# Fitting an antibody to a charged helical surface of chorismate mutase

This site on an alphaproteobacterial chorismate mutase posed a problem of mixed chemistry. Its isoleucines and leucine lay among lysines, aspartates and glutamates, so a binder had to cover nonpolar surface without stranding charges away from water or a partner. The binders were antibody Fv fragments. None was made or assayed, and all structures and binding effects were predictions.

Target sequence: MKKFNTIEEIRNEIDKLDLKIVELISQRKDLVSEVVKLKRKDQIIDQERIDQILKKLNLEAKKRGIPEVMIEKLWDIMIKSFIKYEEEIYDEVHKK

Starting Fv: VH: QVQLVQSGAEVKKPGASVKVSCKAFGYTSSFSRIHWVRQAPGQGLEWVGWIVLYEGETNYAQKFQGRVTMTRDTSISTAYMELSRLRSDDTAVYYCARSRPFTKGLDIWGQGTMVTVSS VL: DIQMTQSPSSVSASVGDRVTIACRASESISDDLNWYQQRPGKAPQLLIYAASTLQSGVPSRFSGSGSGTDFTLTINSLQPEDFATYYCQQSYSSRSTFGGGTKLEIK

Folding the sequences together gives this model.
Amino acid sequence: MKKFNTIEEIRNEIDKLDLKIVELISQRKDLVSEVVKLKRKDQIIDQERIDQILKKLNLEAKKRGIPEVMIEKLWDIMIKSFIKYEEEIYDEVHKK
Amino acid sequence: QVQLVQSGAEVKKPGASVKVSCKAFGYTSSFSRIHWVRQAPGQGLEWVGWIVLYEGETNYAQKFQGRVTMTRDTSISTAYMELSRLRSDDTAVYYCARSRPFTKGLDIWGQGTMVTVSS
Amino acid sequence: DIQMTQSPSSVSASVGDRVTIACRASESISDDLNWYQQRPGKAPQLLIYAASTLQSGVPSRFSGSGSGTDFTLTINSLQPEDFATYYCQQSYSSRSTFGGGTKLEIK
Repeated sequence: MKKFNTIEEIRNEIDKLDLKIVELISQRKDLVSEVVKLKRKDQIIDQERIDQILKKLNLEAKKRGIPEVMIEKLWDIMIKSFIKYEEEIYDEVHKK
Repeated sequence: QVQLVQSGAEVKKPGASVKVSCKAFGYTSSFSRIHWVRQAPGQGLEWVGWIVLYEGETNYAQKFQGRVTMTRDTSISTAYMELSRLRSDDTAVYYCARSRPFTKGLDIWGQGTMVTVSS
Repeated sequence: DIQMTQSPSSVSASVGDRVTIACRASESISDDLNWYQQRPGKAPQLLIYAASTLQSGVPSRFSGSGSGTDFTLTINSLQPEDFATYYCQQSYSSRSTFGGGTKLEIK
């Protein structure tokens, strides 16, 4: 079902999608927390891996008709946010 | 509407150093690279190196190892190339150019900076 | 370092002609080959990246093909504004290299 009669109906569906997006970000955070346990500090920023991520997402965005700049901007912030998170938790996850 | 604007022309004596700046206006991903490419008068394009804006990782052509240093200041969206121990055959136009992290083509170029090395 | 050989070094052609420019790598570079146009007194401009992908805003009369070591830039129906020098560049290696250039002269 994809027919909407009001802005409010569409906004309610967007609100549901936003909660799903936050759930997926939480899952990403949990995986990042696990991977940082396996990293040296100099591996937190990995430009080759970042290039691979952004290449895959650019191709996916093109297939789905998502504006290229939209995904580029969102993942620029996403990657930087998670790098900062990894740096903040690094010492704690490597205790003992 | 990304634009790269370079510093002005330089005249140097052999043995000196030159530092050229390249300021980005408009949106450029933090994970983009700024490349430096030079062109001697009447000659082709010669790749000098690149720097990743976010981390500052660099890569230089073999020919320039030990003489070139690339840096950046992310707070003002500016990259720098310093070439030391200048020789007359370093006389060239020096371009900066951007590559995005998911493509490798140089899609935005600066206007070029003429560096003249003469006695 | 990977050497890039362009041919011919110059070519003379008329408006409306089809022109091809070749670029050969000294070892396989997959499809990491880019093409640039440089008009006299101007900075280069990207035409094609990833061997065959046309940069946004570039006229469709330009096309690229090839993979591995042998690559071609084709200009269909040559226009007066296509007078320029064309360069290939490999971006496969962390140390990139350019070809020697091909000067296109309009008769």

H: and L: mark the antibody's heavy and light chains, and target residues have no prefix. Numbering is sequential along each chain rather than by an antibody scheme. Each design made one swap in the baseline, the best design up to that point.

## H:Phe102Ser

In the starting Fv, H:Phe102 in CDR-H3 lay against Leu54, Lys55, Asn58, Glu68 and Glu72. Swapping it for serine gave higher predicted affinity, and this design became the baseline. Serine touched only Leu54 and Asn58. Perhaps the ring had cost more by shielding charged groups from water than it earned in packing.

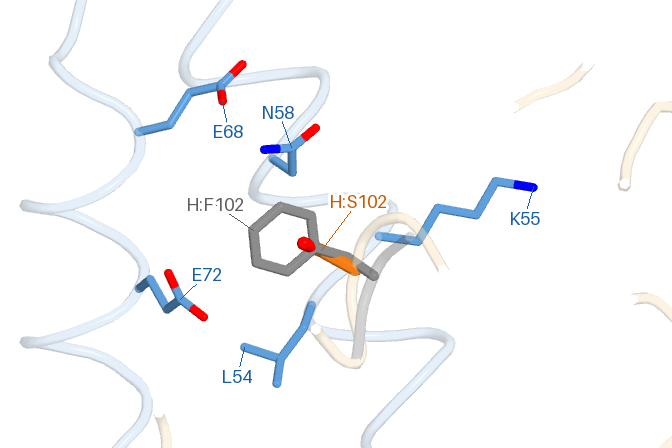
H:Phe102Ser beside Leu54, Lys55, Asn58, Glu68 and Glu72, with the old side chain gray, the new one orange and target residues blue. Here and below, any dashes link polar atoms that lie close in one sampled model; the description keeps to bonds found in a majority of the models.

## H:Ser102Trp

Tryptophan then replaced the serine resting on Leu54 and Asn58. Predicted affinity was lower, so serine stayed. The indole also reached Lys55 and Glu72 and hydrogen-bonded to Glu68, but nearby H:Arg100 lost its salt bridge to Glu72. The added bulk seemed a poor trade for that ion pair.

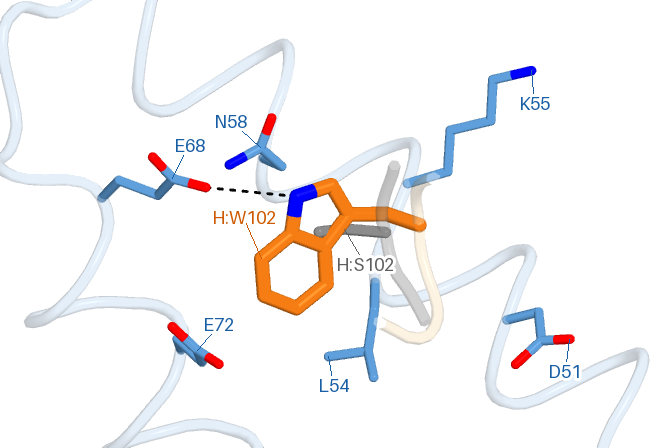
H:Ser102Trp with Leu54, Lys55, Asn58, Glu68 and Glu72.

## H:Phe31Lys

H:Phe31 in CDR-H1 sat among Ile50, Asp76, Ile79, Lys80 and Ile83, its backbone hydrogen-bonded to Gln47. With lysine there, predicted affinity was far lower, and the swap was dropped. No reliable bound arrangement emerged, plausibly because a charge was ill suited to a patch of three isoleucines and another lysine.

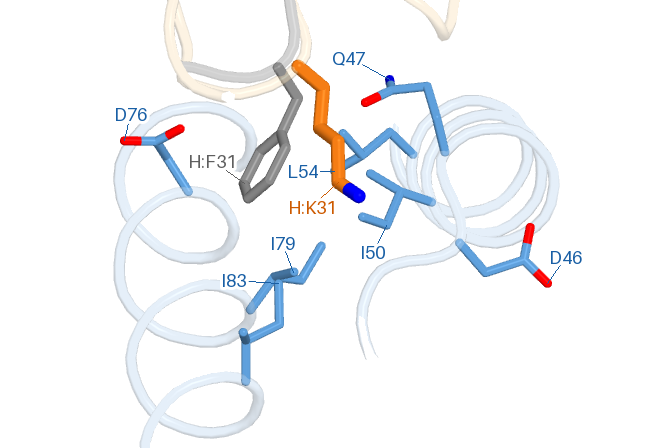
H:Phe31Lys laid onto the earlier pose, near Gln47, Ile50, Ile79 and Ile83.

## H:Ser29Asn

H:Ser29, also in CDR-H1, touched Glu72 and hydrogen-bonded to Asp76. Asparagine raised predicted affinity and was carried forward. It bonded to the backbone of Glu72 and leaned on both acidic residues, while H:Tyr27 gained a hydrogen bond to Asp76 and H:Phe31 lost contact with that aspartate. The longer amide probably allowed a better polar network along the helix.

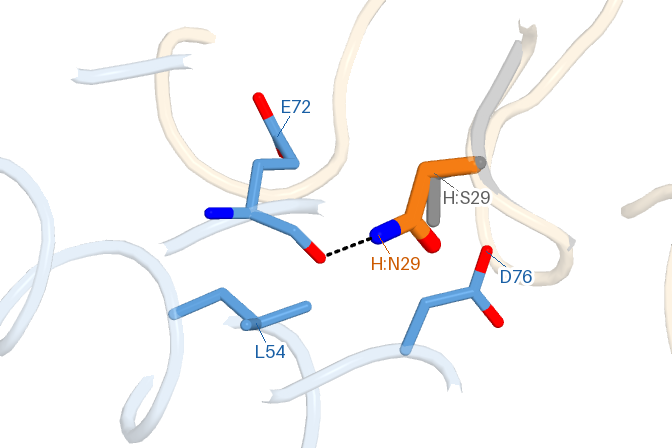
H:Ser29Asn with Leu54, Glu72 and Asp76.

## H:Arg33Asn

This design put asparagine in place of H:Arg33, the CDR-H1 residue salt-bridged to Asp51. Predicted affinity fell steeply, and arginine was retained. The complex could not be modelled with confidence, but a short, neutral amide presumably lacked both the reach and the charge to pair with Asp51.

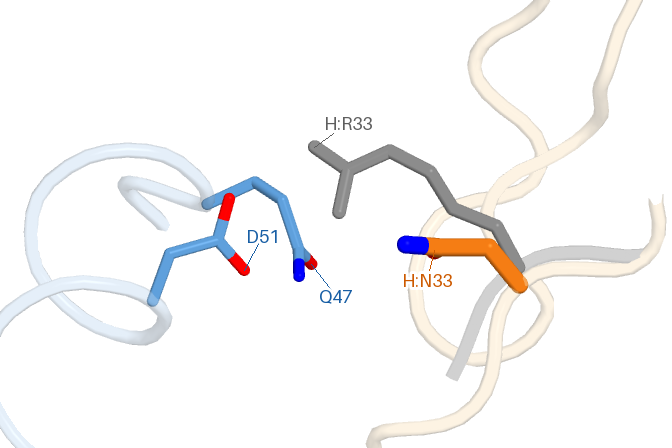
H:Arg33Asn superimposed on the earlier pose, with Gln47 and Asp51.

## H:Tyr27Ser

H:Tyr27 in CDR-H1 lay against Lys73 and hydrogen-bonded to Asp76. Serine lowered predicted affinity, leaving the baseline unchanged. It made no persistent contact with the target, probably because its hydroxyl sat too close to the backbone to span the gap.

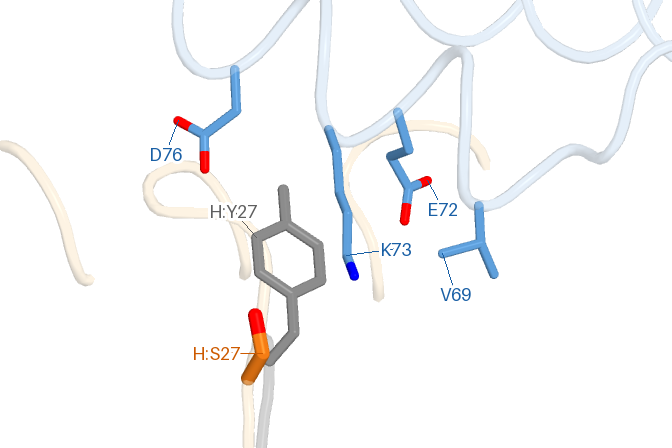
H:Tyr27Ser with Val69, Glu72, Lys73 and Asp76.

## H:Phe31Trp

Tryptophan was tried at H:Phe31, whose ring now contacted Ile50, Ile79, Lys80 and Ile83. The design had much lower predicted affinity and was set aside. The indole kept those contacts and added Gln47, Leu54 and Asp76, and the backbone bond survived. Elsewhere, H:Arg33 gained contact with Gln47, but H:Tyr54 lost Ile45 and Ile83. The larger ring may have fitted only at its neighbour's expense.

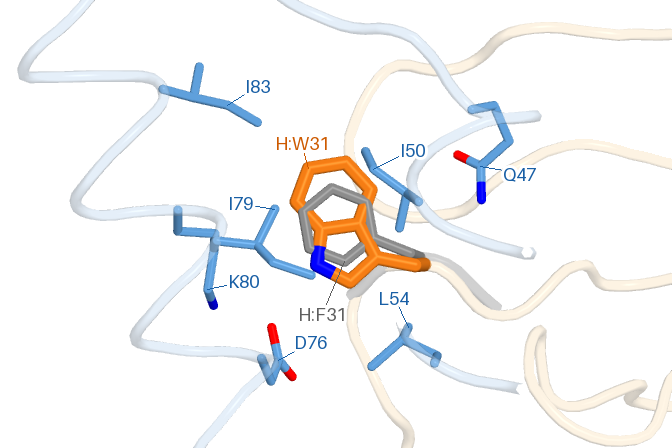
H:Phe31Trp among Gln47, Ile50, Leu54, Ile79, Lys80 and Ile83.

## H:Ser30Arg

H:Ser30 in CDR-H1 hydrogen-bonded to Asp76 and Lys80 through its hydroxyl, and to Asp76 again through its backbone. Predicted affinity was far lower with arginine, so serine remained. The variant had no trustworthy placement on the target. A long cation beside Lys80 could have brought both crowding and repulsion.

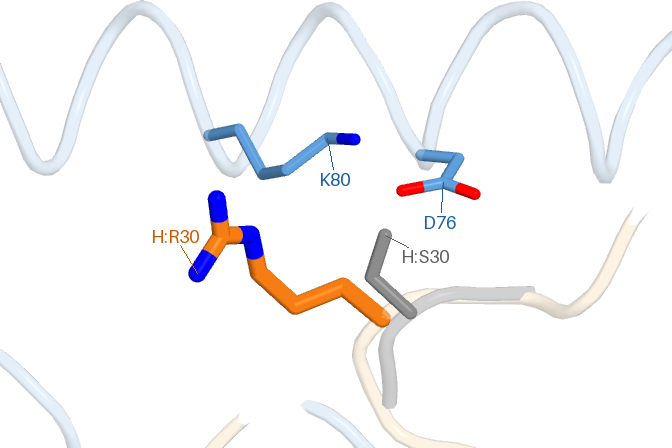
H:Ser30Arg overlaid on the earlier pose, with Asp76 and Lys80.

## H:Tyr27Phe

Phenylalanine removed just the hydroxyl from H:Tyr27, which had bonded to Asp76 while the residue rested on Lys73. Predicted affinity dropped sharply, and tyrosine was kept. The bare ring held no stable contact, and H:Thr28 met Lys73 instead. The hydroxyl apparently anchored the ring, although the contacts did not explain why phenylalanine fared worse than serine.

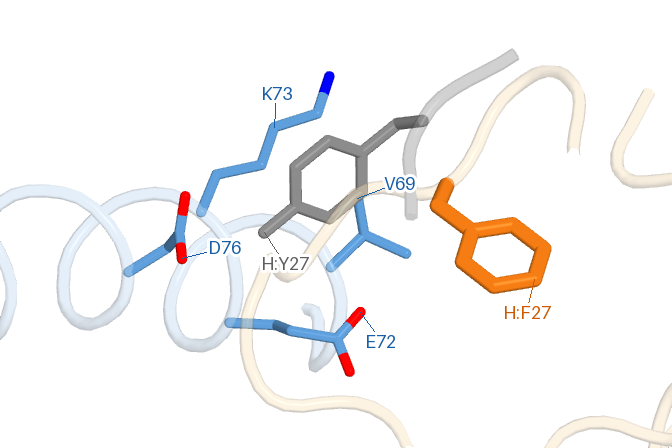
H:Tyr27Phe with Val69, Glu72, Lys73 and Asp76.

## H:Tyr54Trp

In CDR-H2, H:Tyr54 spanned Ile45, on a target loop, and the helical residues Lys80 and Ile83. Tryptophan gave lower predicted affinity and was not adopted. It held Lys80 and Ile83 but lost Ile45, while H:Asn29 stopped packing against Glu72 and H:Arg33 picked up Gln47. The wider ring may have shifted the fit across the site.

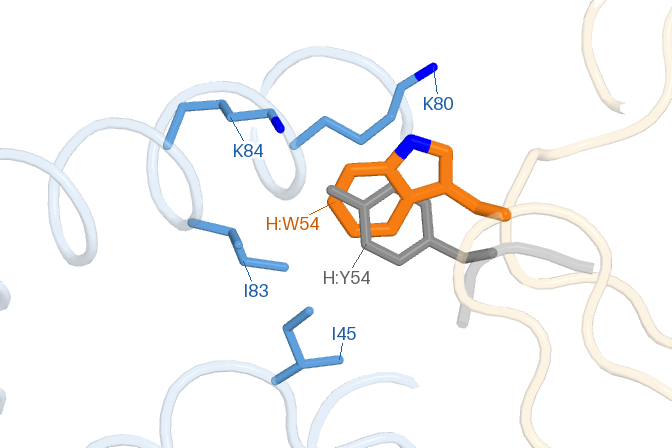
H:Tyr54Trp with Ile45, Lys80, Ile83 and Lys84.

## H:Glu55Ser

The adjacent CDR-H2 residue, H:Glu55, lay against Ile45 and was swapped for serine. Predicted affinity was higher, and the swap joined the baseline. Serine only grazed Ile45, so the gain probably came from removing a carboxylate from a nonpolar surface that offered it no partner.

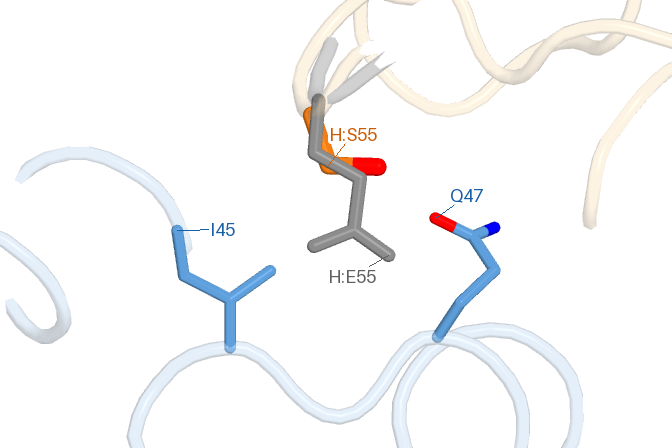
H:Glu55Ser with Ile45 and Gln47.

## H:Ser30Met

Methionine replaced H:Ser30 and the hydroxyl that linked Asp76 and Lys80. This lowered predicted affinity, and the baseline stood. The backbone bond to Asp76 and the packing against Lys80 persisted, and H:Tyr27 added packing against Asp76. Both side-chain hydrogen bonds were gone, however, which likely accounted for the loss.

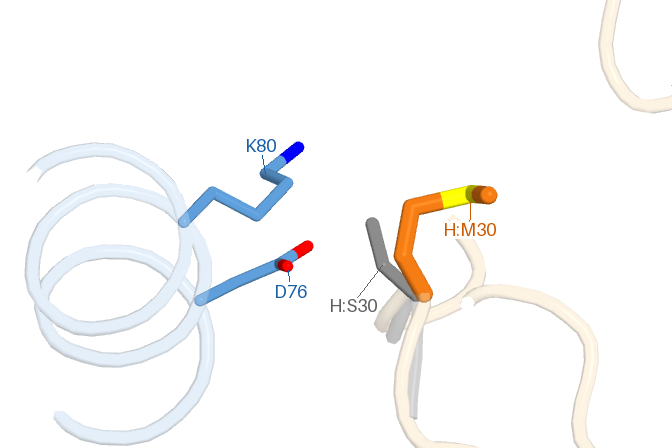
H:Ser30Met with Asp76 and Lys80.

## H:Ser102Phe

H:Ser102, still touching Leu54 and Asn58, was returned to phenylalanine in the updated baseline. Predicted affinity came out lower, so serine stayed. The ring regained Lys55 and Glu72, but two hydrogen bonds disappeared: H:Asn29 to the Glu72 backbone, and the framework residue L:Tyr49 to Lys62. As with tryptophan, bulk here seemed to disturb polar contacts elsewhere.

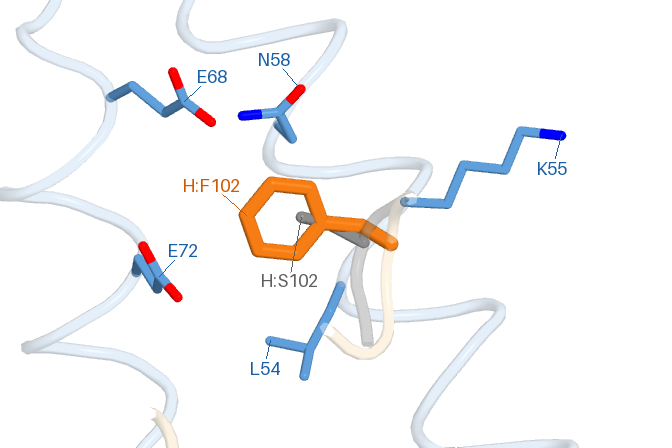
H:Ser102Phe with Leu54, Lys55, Asn58, Glu68 and Glu72.

## H:Ser30Tyr

Tyrosine offered a different hydroxyl in place of the one H:Ser30 shared with Asp76 and Lys80. The result was far lower predicted affinity, and the design was dropped. Tyrosine bonded to Lys80 and kept the backbone bond to Asp76, but not the side-chain one. H:Arg100 and H:Ser102 gained contacts with Glu72, whereas H:Asn29 and L:Tyr49 lost their hydrogen bonds and H:Tyr54 left Ile83. Making room for the ring probably displaced the wider interface.

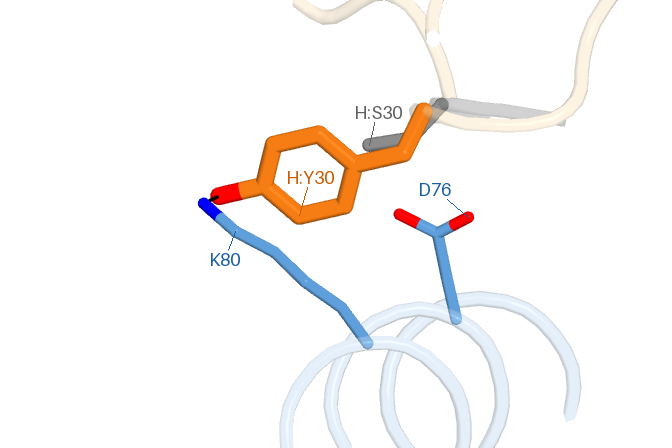
H:Ser30Tyr with Asp76 and Lys80.

## H:Thr28Arg

H:Thr28 in CDR-H1 only brushed Asp76. With arginine, predicted affinity was lower, and threonine was retained. Arginine made the same marginal contact and formed no salt bridge, so the contacts left this loss unexplained.

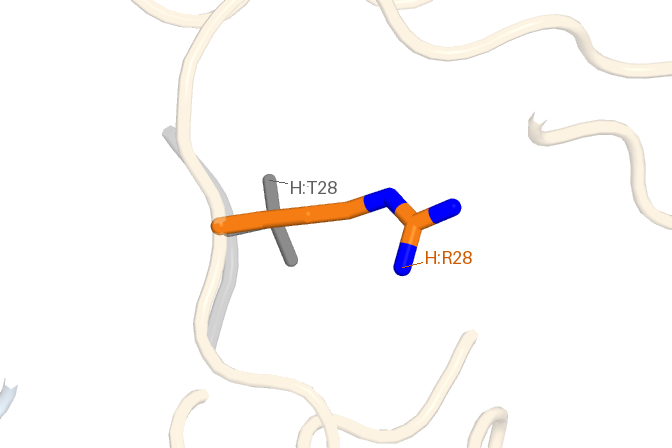
H:Thr28Arg, with no target residue close enough to be drawn.

## H:Ser102Ala

Alanine stripped the hydroxyl from H:Ser102, next to Leu54 and Asn58. Predicted affinity was essentially unchanged, and the baseline kept serine. Alanine made the same two contacts, suggesting that small size mattered here more than hydrogen bonding.

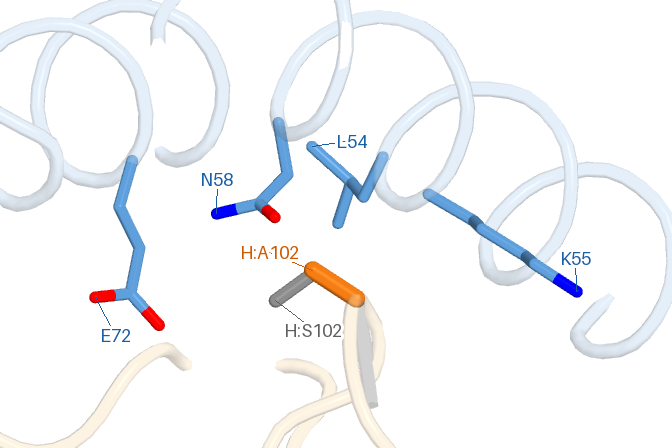
H:Ser102Ala with Leu54, Lys55, Asn58 and Glu72.

## H:Tyr54Phe

H:Tyr54, lying across Ile45, Lys80 and Ile83, was changed to phenylalanine. Predicted affinity stayed about level, and tyrosine remained. All three contacts survived, so the six-membered ring appeared to do the work without help from the hydroxyl.

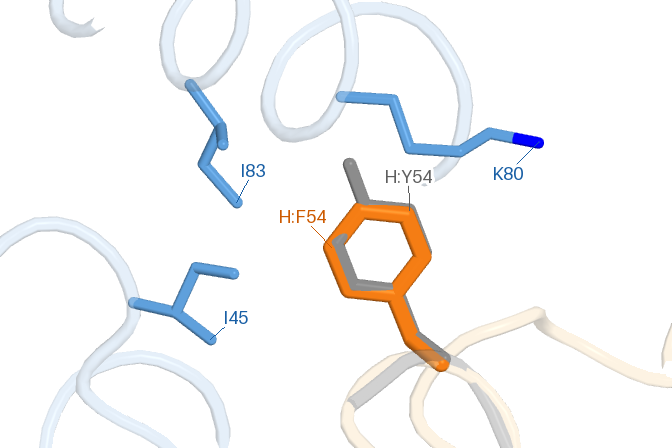
H:Tyr54Phe with Ile45, Lys80 and Ile83.

## H:Tyr27Lys

Lysine took the place of H:Tyr27, which in this baseline touched Glu72 and Lys73 and bonded to Asp76. Lower predicted affinity followed, and the swap was not kept. Despite the nearby carboxylates, lysine found no lasting partner, and H:Asn29 lost its bond to the Glu72 backbone. A flexible cation seemed a poor substitute for a hydroxyl held on a rigid ring.

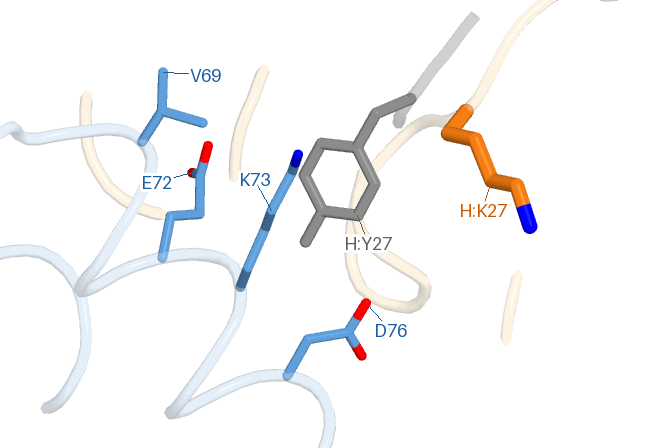
H:Tyr27Lys with Val69, Glu72, Lys73 and Asp76.

## H:Ser29Asn, H:Glu55Ser and H:Phe102Ser together

The best design carried these three swaps. Its interface was modelled with confidence, and its predicted affinity was far higher than that of the starting Fv.

Final Fv: VH: QVQLVQSGAEVKKPGASVKVSCKAFGYTNSFSRIHWVRQAPGQGLEWVGWIVLYSGETNYAQKFQGRVTMTRDTSISTAYMELSRLRSDDTAVYYCARSRPSTKGLDIWGQGTMVTVSS VL: DIQMTQSPSSVSASVGDRVTIACRASESISDDLNWYQQRPGKAPQLLIYAASTLQSGVPSRFSGSGSGTDFTLTINSLQPEDFATYYCQQSYSSRSTFGGGTKLEIK

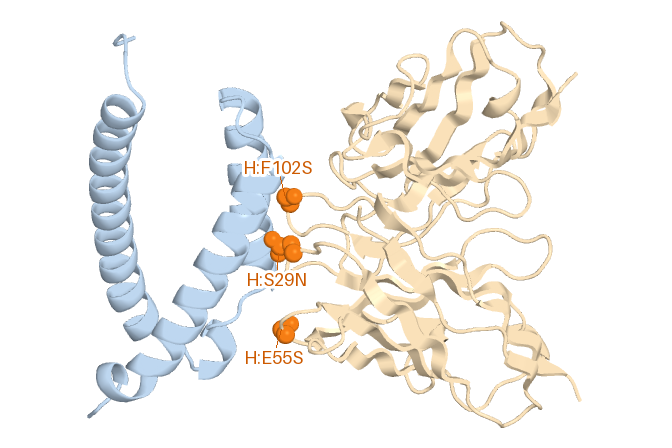
The final complex, with the target pale blue, the binder pale orange and the side chains that differ from the start as orange spheres.

## What the predictions favored

CDR-H1 carried much of the interface. The predictions favored phenylalanine at H:31 against Ile50, Ile79 and Ile83, and arginine at H:33 paired with Asp51. Around Glu72, Asp76 and Lys80 they preferred neutral hydrogen-bonding groups of particular lengths: tyrosine at H:27, asparagine at H:29 and serine at H:30.

In the other loops, they favored tyrosine or phenylalanine at H:54, serine over glutamate at H:55, and serine or alanine at H:102. The salt bridges from H:Arg100 to Glu68 and Glu72 were present in the best design, though that residue was never varied.

The swaps to avoid, by these predictions, were those that put charge against the isoleucines, removed a hydroxyl bonded to Asp76, or added bulk at H:30, H:31, H:54 or H:102. Larger rings often touched more of the target yet gave lower predicted affinity, probably because they unsettled contacts made by other residues.